A valine near the end of a helix, contacted by both interface helices of the starting minibinder, marked the site on the target, the chaperone protein YajL from Lentisphaerota.

Target sequence: MKIAVFLAPGFEDIEAVTPVDVLRRAGFTVVTAAVGANGRQVTSAHDLTIVADALAEDLKPADFVMSIFPGGLPGSTNLAASKTVTSFAAAVHVKGGWAAAICAAPIALKAAGILAGHAYTCYPSMEKEIGGNYTGRRVERDRRVITACGPGASLEFALELVRALGKPEVAEQLAKGMLKA

Starting binder: GLSEEEADYEESKGVVKRMVLKLLKEATDENREQTIKLASTILILFGEANDDFDTIVEIAEESVKEVPSPESRELLERMKKARKANKKRKAAQ

The predicted pose of the binder on its target:
């Protein structure tokens, strides 16, 4: 079963690449998916261009166990506005899959109808607009929803994803091997 | 309180209801087929995961009430067909 990382124009570089790196180190199949009508090339909030593995519209929710939304602006708002991406995440979630978002990207979980009733965290002050049960932790996990506060929590976030997918021992080994403080 | 499985079910049911209504409210003549396809996918995956095709028909019925439209009526007909197909598969096992 596969993991989707959605890349929209203006995505946050650290928040996108860290989960891809860590999850692939853990042995998971990670698909980076471009959000947009034209091509697989996506430029970050810091002018780094990544060639995504696929177009978001070509992904089938039945093949996936986790949807990951990196932050960034306008990356987060572009994800939240995408019917393709928000419906994909909802479909994965309702079949028992995971939904994860970092920094400003919890707005996309809200747009997908997933965030309601969950404890979550986000980039500080975004909770004033998002509402709900904001905890302010660096990483928050409530059932099948995982959120994190921003780029400085990216490694912590990615390791929590590994644990959530049933590999807590691997997460521990990766933290040591990647020299996590 | 609810068991962990019951809580997961109620959460997923809530997600389905919210997303299906959002898709139907945003439907236009130009995106009609995409809207029905996306909503159907979410409902079918929920029904399969929970072995609960009665609920996907109930959600579609509620969506017709909330967003009366050709799209919500088509969605309901597809969910009734999916329930019937599932019942036939179970009878054959």
């Amino acid at each position: 079963m596969k993991i989707a990382v959605f890349l929209a124009p203006g995505f946050e570089d650290i928040e996108a690449v860290t989960p891809v790196d860590v999850l692939r180190r853990a042995g998971f199949t990670v698909v980076t998916a471009a959000v947009g009508a034209n091509g697989r090339q996506v430029t970050s909030a810091h002018d780094l261009t990544i060639v995504a593995d696929a177009l978001a519209e070509d992904l089938k929710p039945a093949d996936f166990v986790m949807s990951i939304f990196p932050g960034g602006l306008p990356g987060s708002t572009n994800l939240a506005a995408s019917k393709t991406v928000t419906s994909f995440a909802a479909a994965v979630h309702v079949k028992g899959g995971w939904a994860a978002a970092i920094c400003a990207a919890p707005i996309a979980l809200k747009a997908a109808g997933i965030l309601a009733g969950h404890a979550y965290t986000c980039y500080p002050s975004m909770e004033k607009e998002i509402g709900g049960n904001y905890t302010g932790r660096r990483v928050e996990r409530d059932r099948r929803v995982i959120t994190a506060c921003g780029p400085g929590a990216s490694l912590e976030f990615a390791l929590e994803l590994v644990r959530a997918l049933g590999k807590p021992e691997v997460a521990e080994q990766l933290a040591k091997g990647m020299l996590k403080a | 309180g609810l068991s962990e499985e019951e809580a997961d079910y109620e959460e997923s049911k809530g997600v389905v209801k919210r997303m299906v209504l959002k898709l139907l409210k945003e439907a236009t003549d130009e995106n009609r087929e995409q809207t029905i396809k996306l909503a159907s996918t979410i409902l079918i995956l929920f029904g399969e995961a929970n072995d609960d095709f009665d609920t996907i028909v109930e959600i579609a019925e509620e969506s017709v009430k909330e967003v009366p439209s050709p799209e919500s009526r088509e969605l309901l007909e597809r969910m009734k067909k999916a329930r019937k197909a599932n019942k036939k598969r179970k009878a054959a096992q």

That valine, Val94, lay between an alanine-rich surface and a polar corner formed by the target's His93, His118, Arg143 and Arg144. All structures and binding changes came from computational prediction, with nothing measured at the bench.

The mutant L38F+A49L came out far behind the start in the prediction. Binder Leu38 had rested against target Lys83 and Ser87, and binder Ala49 against target Lys95. The larger side chains may have crowded the interface, but no reliable pose emerged to check this.

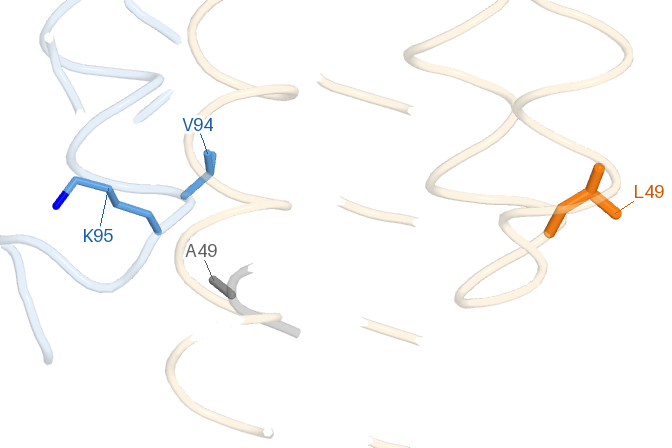
A49L overlaid on the earlier pose near target Val94 and Lys95, with the old side chain gray, the new one orange and target residues blue. Throughout, dashed lines are the polar contacts of just the one model drawn; only those that persist from model to model count as bonds in the text.

With E11H+N50D, predicted affinity decreased sharply. Binder Glu11 had hydrogen-bonded to the polar corner's histidines and formed salt bridges with its arginines, while binder Asn50 only grazed target Val94. The mutant could not be placed confidently, plausibly because histidine lacked the negative charge suited to that corner.

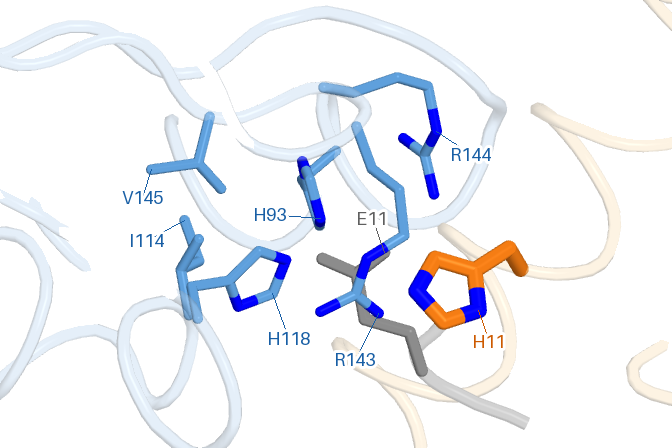
E11H overlaid on the earlier pose, among target His93, His118, Arg143 and Arg144.

S12A+V15T+L38N was computed to be strongly favorable and became the incumbent, the base for subsequent edits. Binder Thr15 kept valine's packing, reached target His93 and added a hydrogen bond to the target's Gly113 backbone. Binder Ala12 stayed on target Val94 but lost serine's bond to Arg144, and binder Asn38 retained only target Ser87. Threonine offered a hydroxyl at little change in size, though no edit could be credited alone.

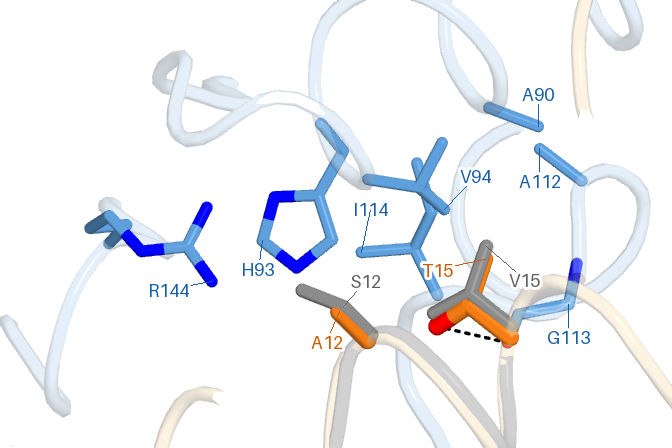
V15T and S12A with target Ala90, His93, Val94, Gly113 and Arg144.

R18T+L23T+N38T fell far behind the incumbent in the prediction. The binder's Arg18 had bonded to the target's Gly113 backbone, while its Leu23 and Asn38 had touched target Lys83 and Ser87, respectively. Threonine may have been too short for these roles, but there was no trustworthy pose to inspect.

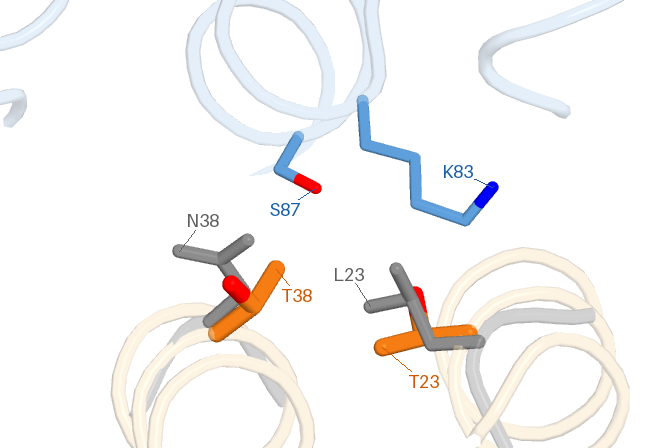
N38T and L23T overlaid on the earlier pose beside target Lys83 and Ser87.

Predicted affinity dropped steeply for A7Q+L23S. Binder position 7 made no lasting contact in either form. Serine lost leucine's packing against target Lys83, and binder Glu11 let go of target His93, suggesting that the disturbance spread along the helix.

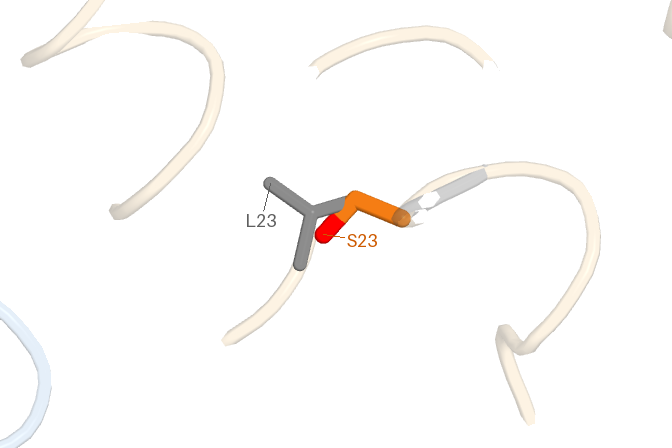
L23S with the old binder overlaid on the new pose and no target residue near enough to draw.

T15I+I42V was computed to be highly unfavorable. Binder Thr15 had nestled among target Ala90, His93, Val94, Gly113 and Ile114, and binder Ile42 had covered target Ser87, Ala90 and Ala91. Extra bulk at 15 or reduced reach at 42 could have been responsible; the complex was too uncertain to tell.

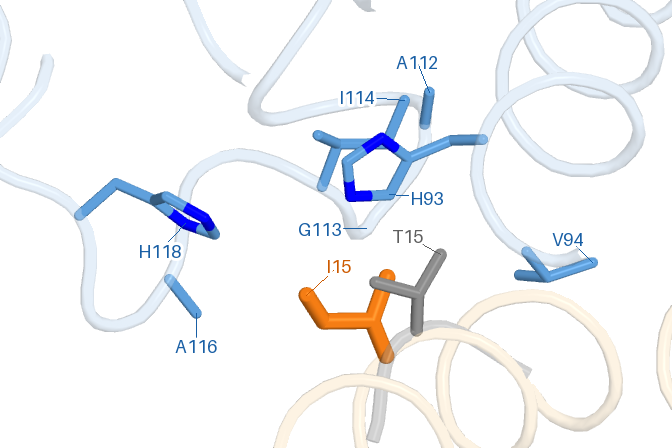
T15I overlaid on the earlier pose among target His93, Val94, Gly113 and Ile114.

For E11D+K22R+E26D, predicted affinity decreased greatly, although every charge was preserved. Binder Asp11 bonded to the target's histidines without glutamate's packing and switched its salt bridge from target Arg144 to Arg143. The binder's Arg22 and Asp26 kept their target partners, Ala111 and Lys83, but its second helix lost some packing. The shorter acids may have shifted how the binder sat.

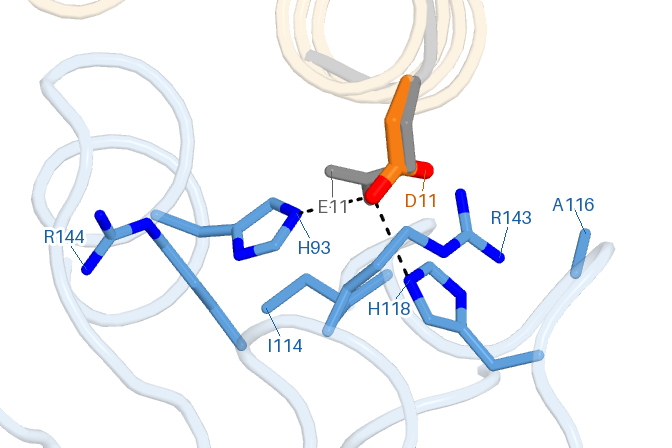
E11D with target His93, His118, Arg143 and Arg144.

K25R+P70D came out far behind in the prediction. Neither binder position steadily touched the target, before or after. Contacts slipped elsewhere, including the bond from binder Lys22 to the target's Ala111 backbone, but the link to these edits was unexplained.

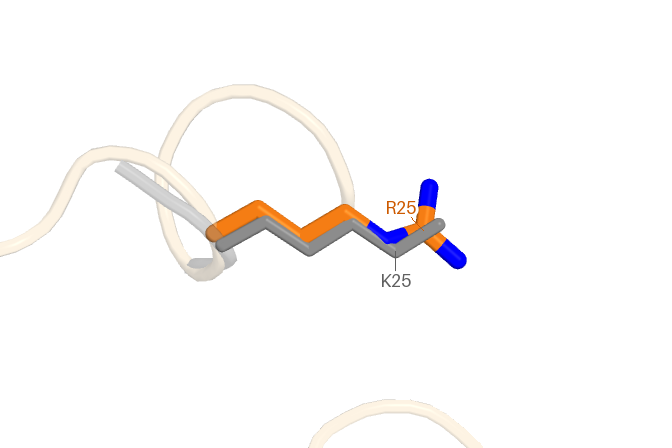
K25R with the old binder overlaid on the new pose and no target residue within drawing range.

Predicted affinity increased with V16A+N38D, which became the incumbent. Binder Asp38 added a hydrogen bond to target Ser87, while binder Ala16 largely withdrew from target Val94. Binder Glu11 also gained contacts with target His118, Arg143 and the Arg144 backbone. Either the carboxylate's new bond or the room freed by alanine might have improved the seating.

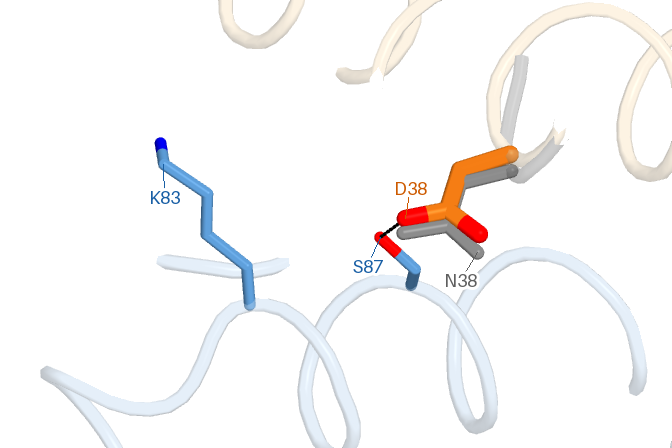
N38D with target Lys83 and Ser87.

A12L+L45A+A49V was computed to be unfavorable against the new incumbent. Binder Leu45 had spanned target Pro61, Ala62, Ala91 and Lys95, a patch that alanine scarcely reached. The binder's Leu12 and Val49 kept their predecessors' contacts, so lost hydrophobic coverage at 45 seemed a plausible, though unisolated, cause.

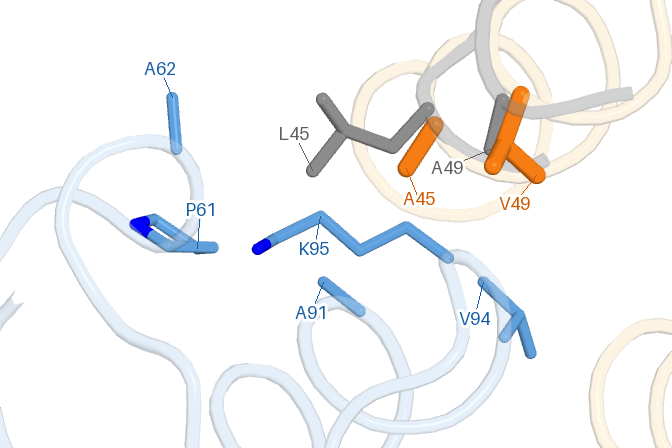
L45A and A49V with target Pro61, Ala62, Ala91, Val94 and Lys95.

R18I+F46Y brought a large decrease in predicted affinity. Binder Ile18 touched target Gly113, but its side chain could not donate arginine's hydrogen bond to that backbone. Binder Tyr46 still leaned on target Val94. The missing bond may have mattered, as may the added hydroxyl beside a nonpolar surface.

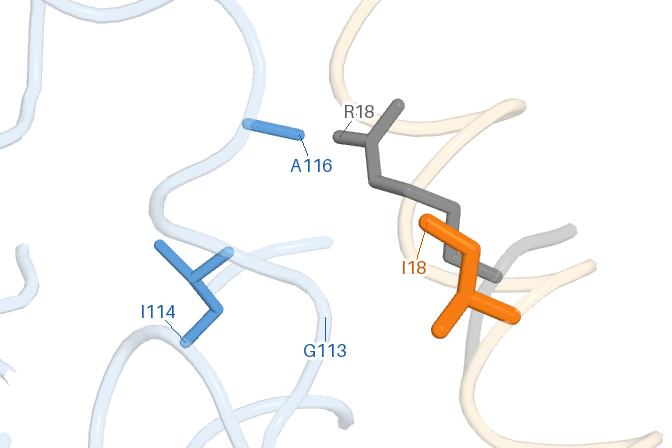
R18I with target Gly113, Ile114 and Ala116.

A12R+E33D left predicted affinity about unchanged and was not carried forward. Binder Arg12 added packing on target His93 and Gly96 and a bond to the Val94 backbone, gains perhaps offset by repulsion from target Arg144. Binder position 33 stayed out of contact.

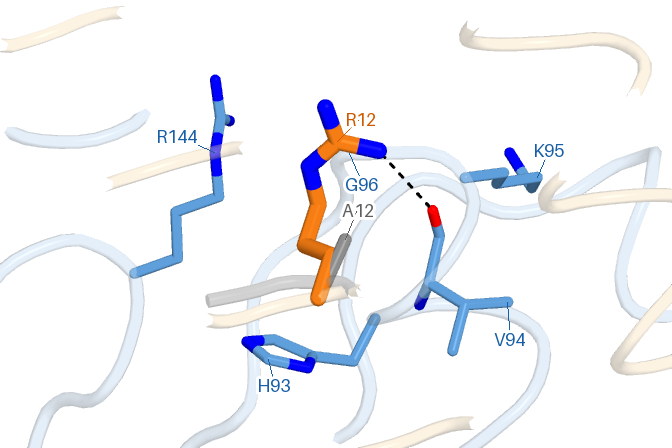
A12R with target His93, Val94, Gly96 and Arg144.

The prediction put K22V+I42F far behind. Binder Lys22 had bonded to the target's Ala111 backbone, and binder Ile42 had fitted against target Ala90, Ala91 and Val94. No dependable pose resulted, but valine could not supply that bond, and phenylalanine may have been too bulky.

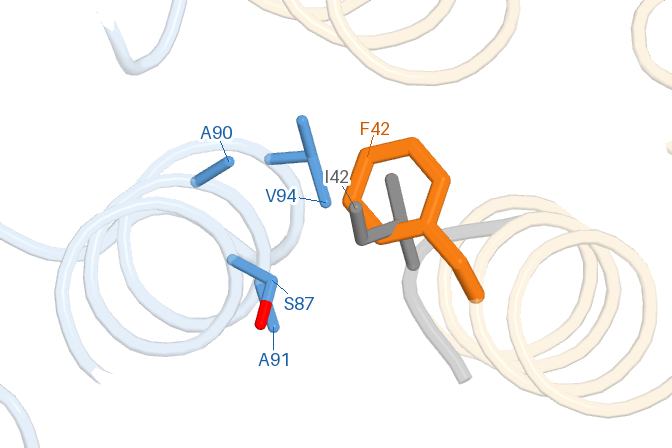
I42F with target Ser87, Ala90, Ala91 and Val94.

T15V+Q34K+A85K came out roughly level in the prediction, and the incumbent stayed. Binder Val15 filled much the same space without threonine's hydrogen bond, which by then went to target His93. The binder's Lys85 made no steady contact, while its Lys34 bonded to target Thr84. The hydroxyl at 15 thus appeared dispensable, or at least open to compensation.

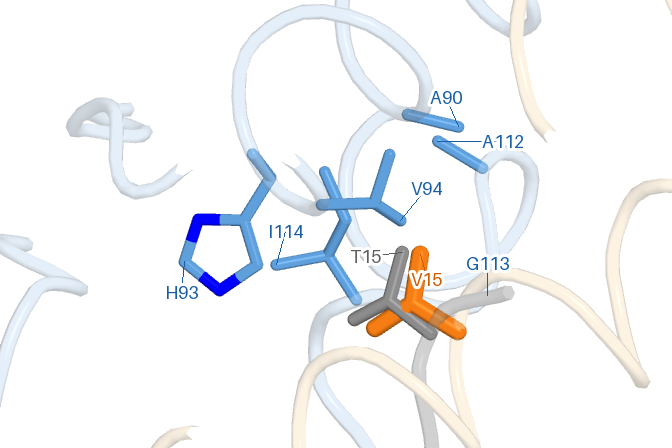
T15V with target Ala90, His93, Val94, Gly113 and Ile114.

D8Y+F46V lowered predicted affinity. Binder position 8 traded a salt bridge with target Arg144 for packing against Arg143, and binder Val46 met target Val94 with a smaller side chain. Either lost charge pairing or thinner hydrophobic cover could have explained the decline.

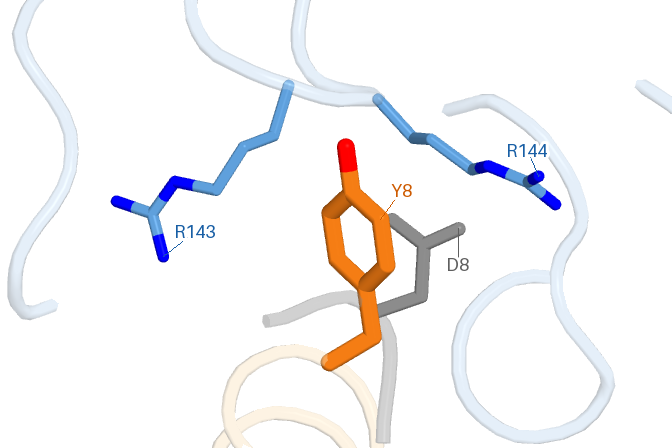
D8Y with target Arg143 and Arg144.

A12N+M19A+D38L was computed to be about neutral and was not kept. Alanine gave up most of binder Met19's packing across target Thr86, Ser87, Ala90 and Ala112. Possibly in compensation, binder Asn12 bonded to target Arg144 and the Val94 backbone, and binder Leu38 reached target Lys83 while losing the bond to Ser87.

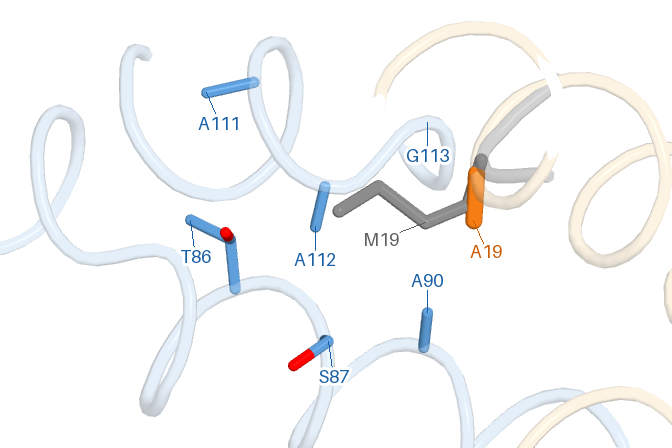
M19A with target Thr86, Ser87, Ala90 and Ala112.

With L45I+F46I, predicted affinity decreased substantially. Binder Ile45 no longer reached target Pro61 and Ala62, although both isoleucines touched target Val94. Branching close to the backbone may have suited this helix and surface less well, despite similar hydrophobicity.

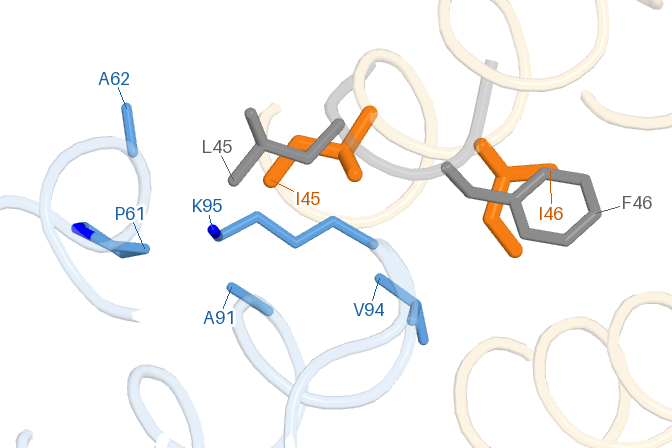
L45I and F46I with target Pro61, Ala62, Ala91, Val94 and Lys95.

The best design overall carried S12A+V15T+V16A+L38D. It came out far ahead of the start in the prediction, with a confidently modelled interface.

Final binder: GLSEEEADYEEAKGTAKRMVLKLLKEATDENREQTIKDASTILILFGEANDDFDTIVEIAEESVKEVPSPESRELLERMKKARKANKKRKAAQ

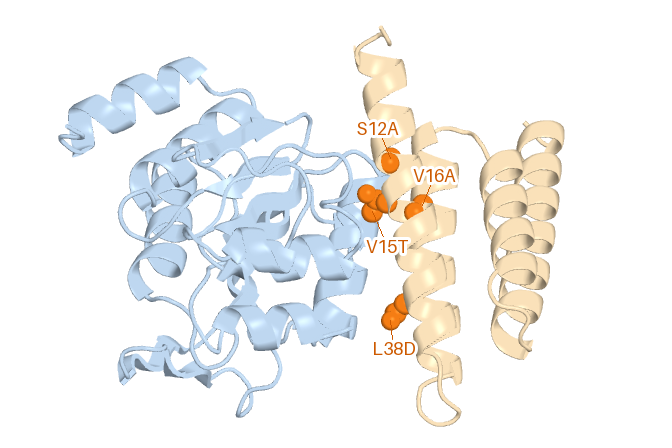
The final complex, with the target pale blue, the binder pale orange and side chains that differ from the start as orange spheres.

Since every mutant combined edits, the preferences at single positions remained inferences. The predictions favored acids facing the target's histidine and arginine corner, namely binder Asp8 and the full-length Glu11. They also favored long hydrogen-bond donors, binder Arg18 and Lys22, reaching the target backbone at Gly113 and Ala111. Beside target Val94, binder position 15 suited a compact threonine or valine, while the binder's Ile42, Leu45 and Phe46 supplied hydrophobic cover over target Ala90 to Lys95.

Binder positions 12, 16, 19 and 38 allowed more variety, with Ala12, Ala16, Met19 and Asp38 in the best combination. The predictions favored avoiding removal or shortening of the corner acids, short side chains at binder positions 18 and 22, small polar ones at 23, extra bulk at 15 or 42, and any trimming or reshaping of the second helix's hydrophobic core contacts at 42, 45 and 46, even by seemingly conservative edits.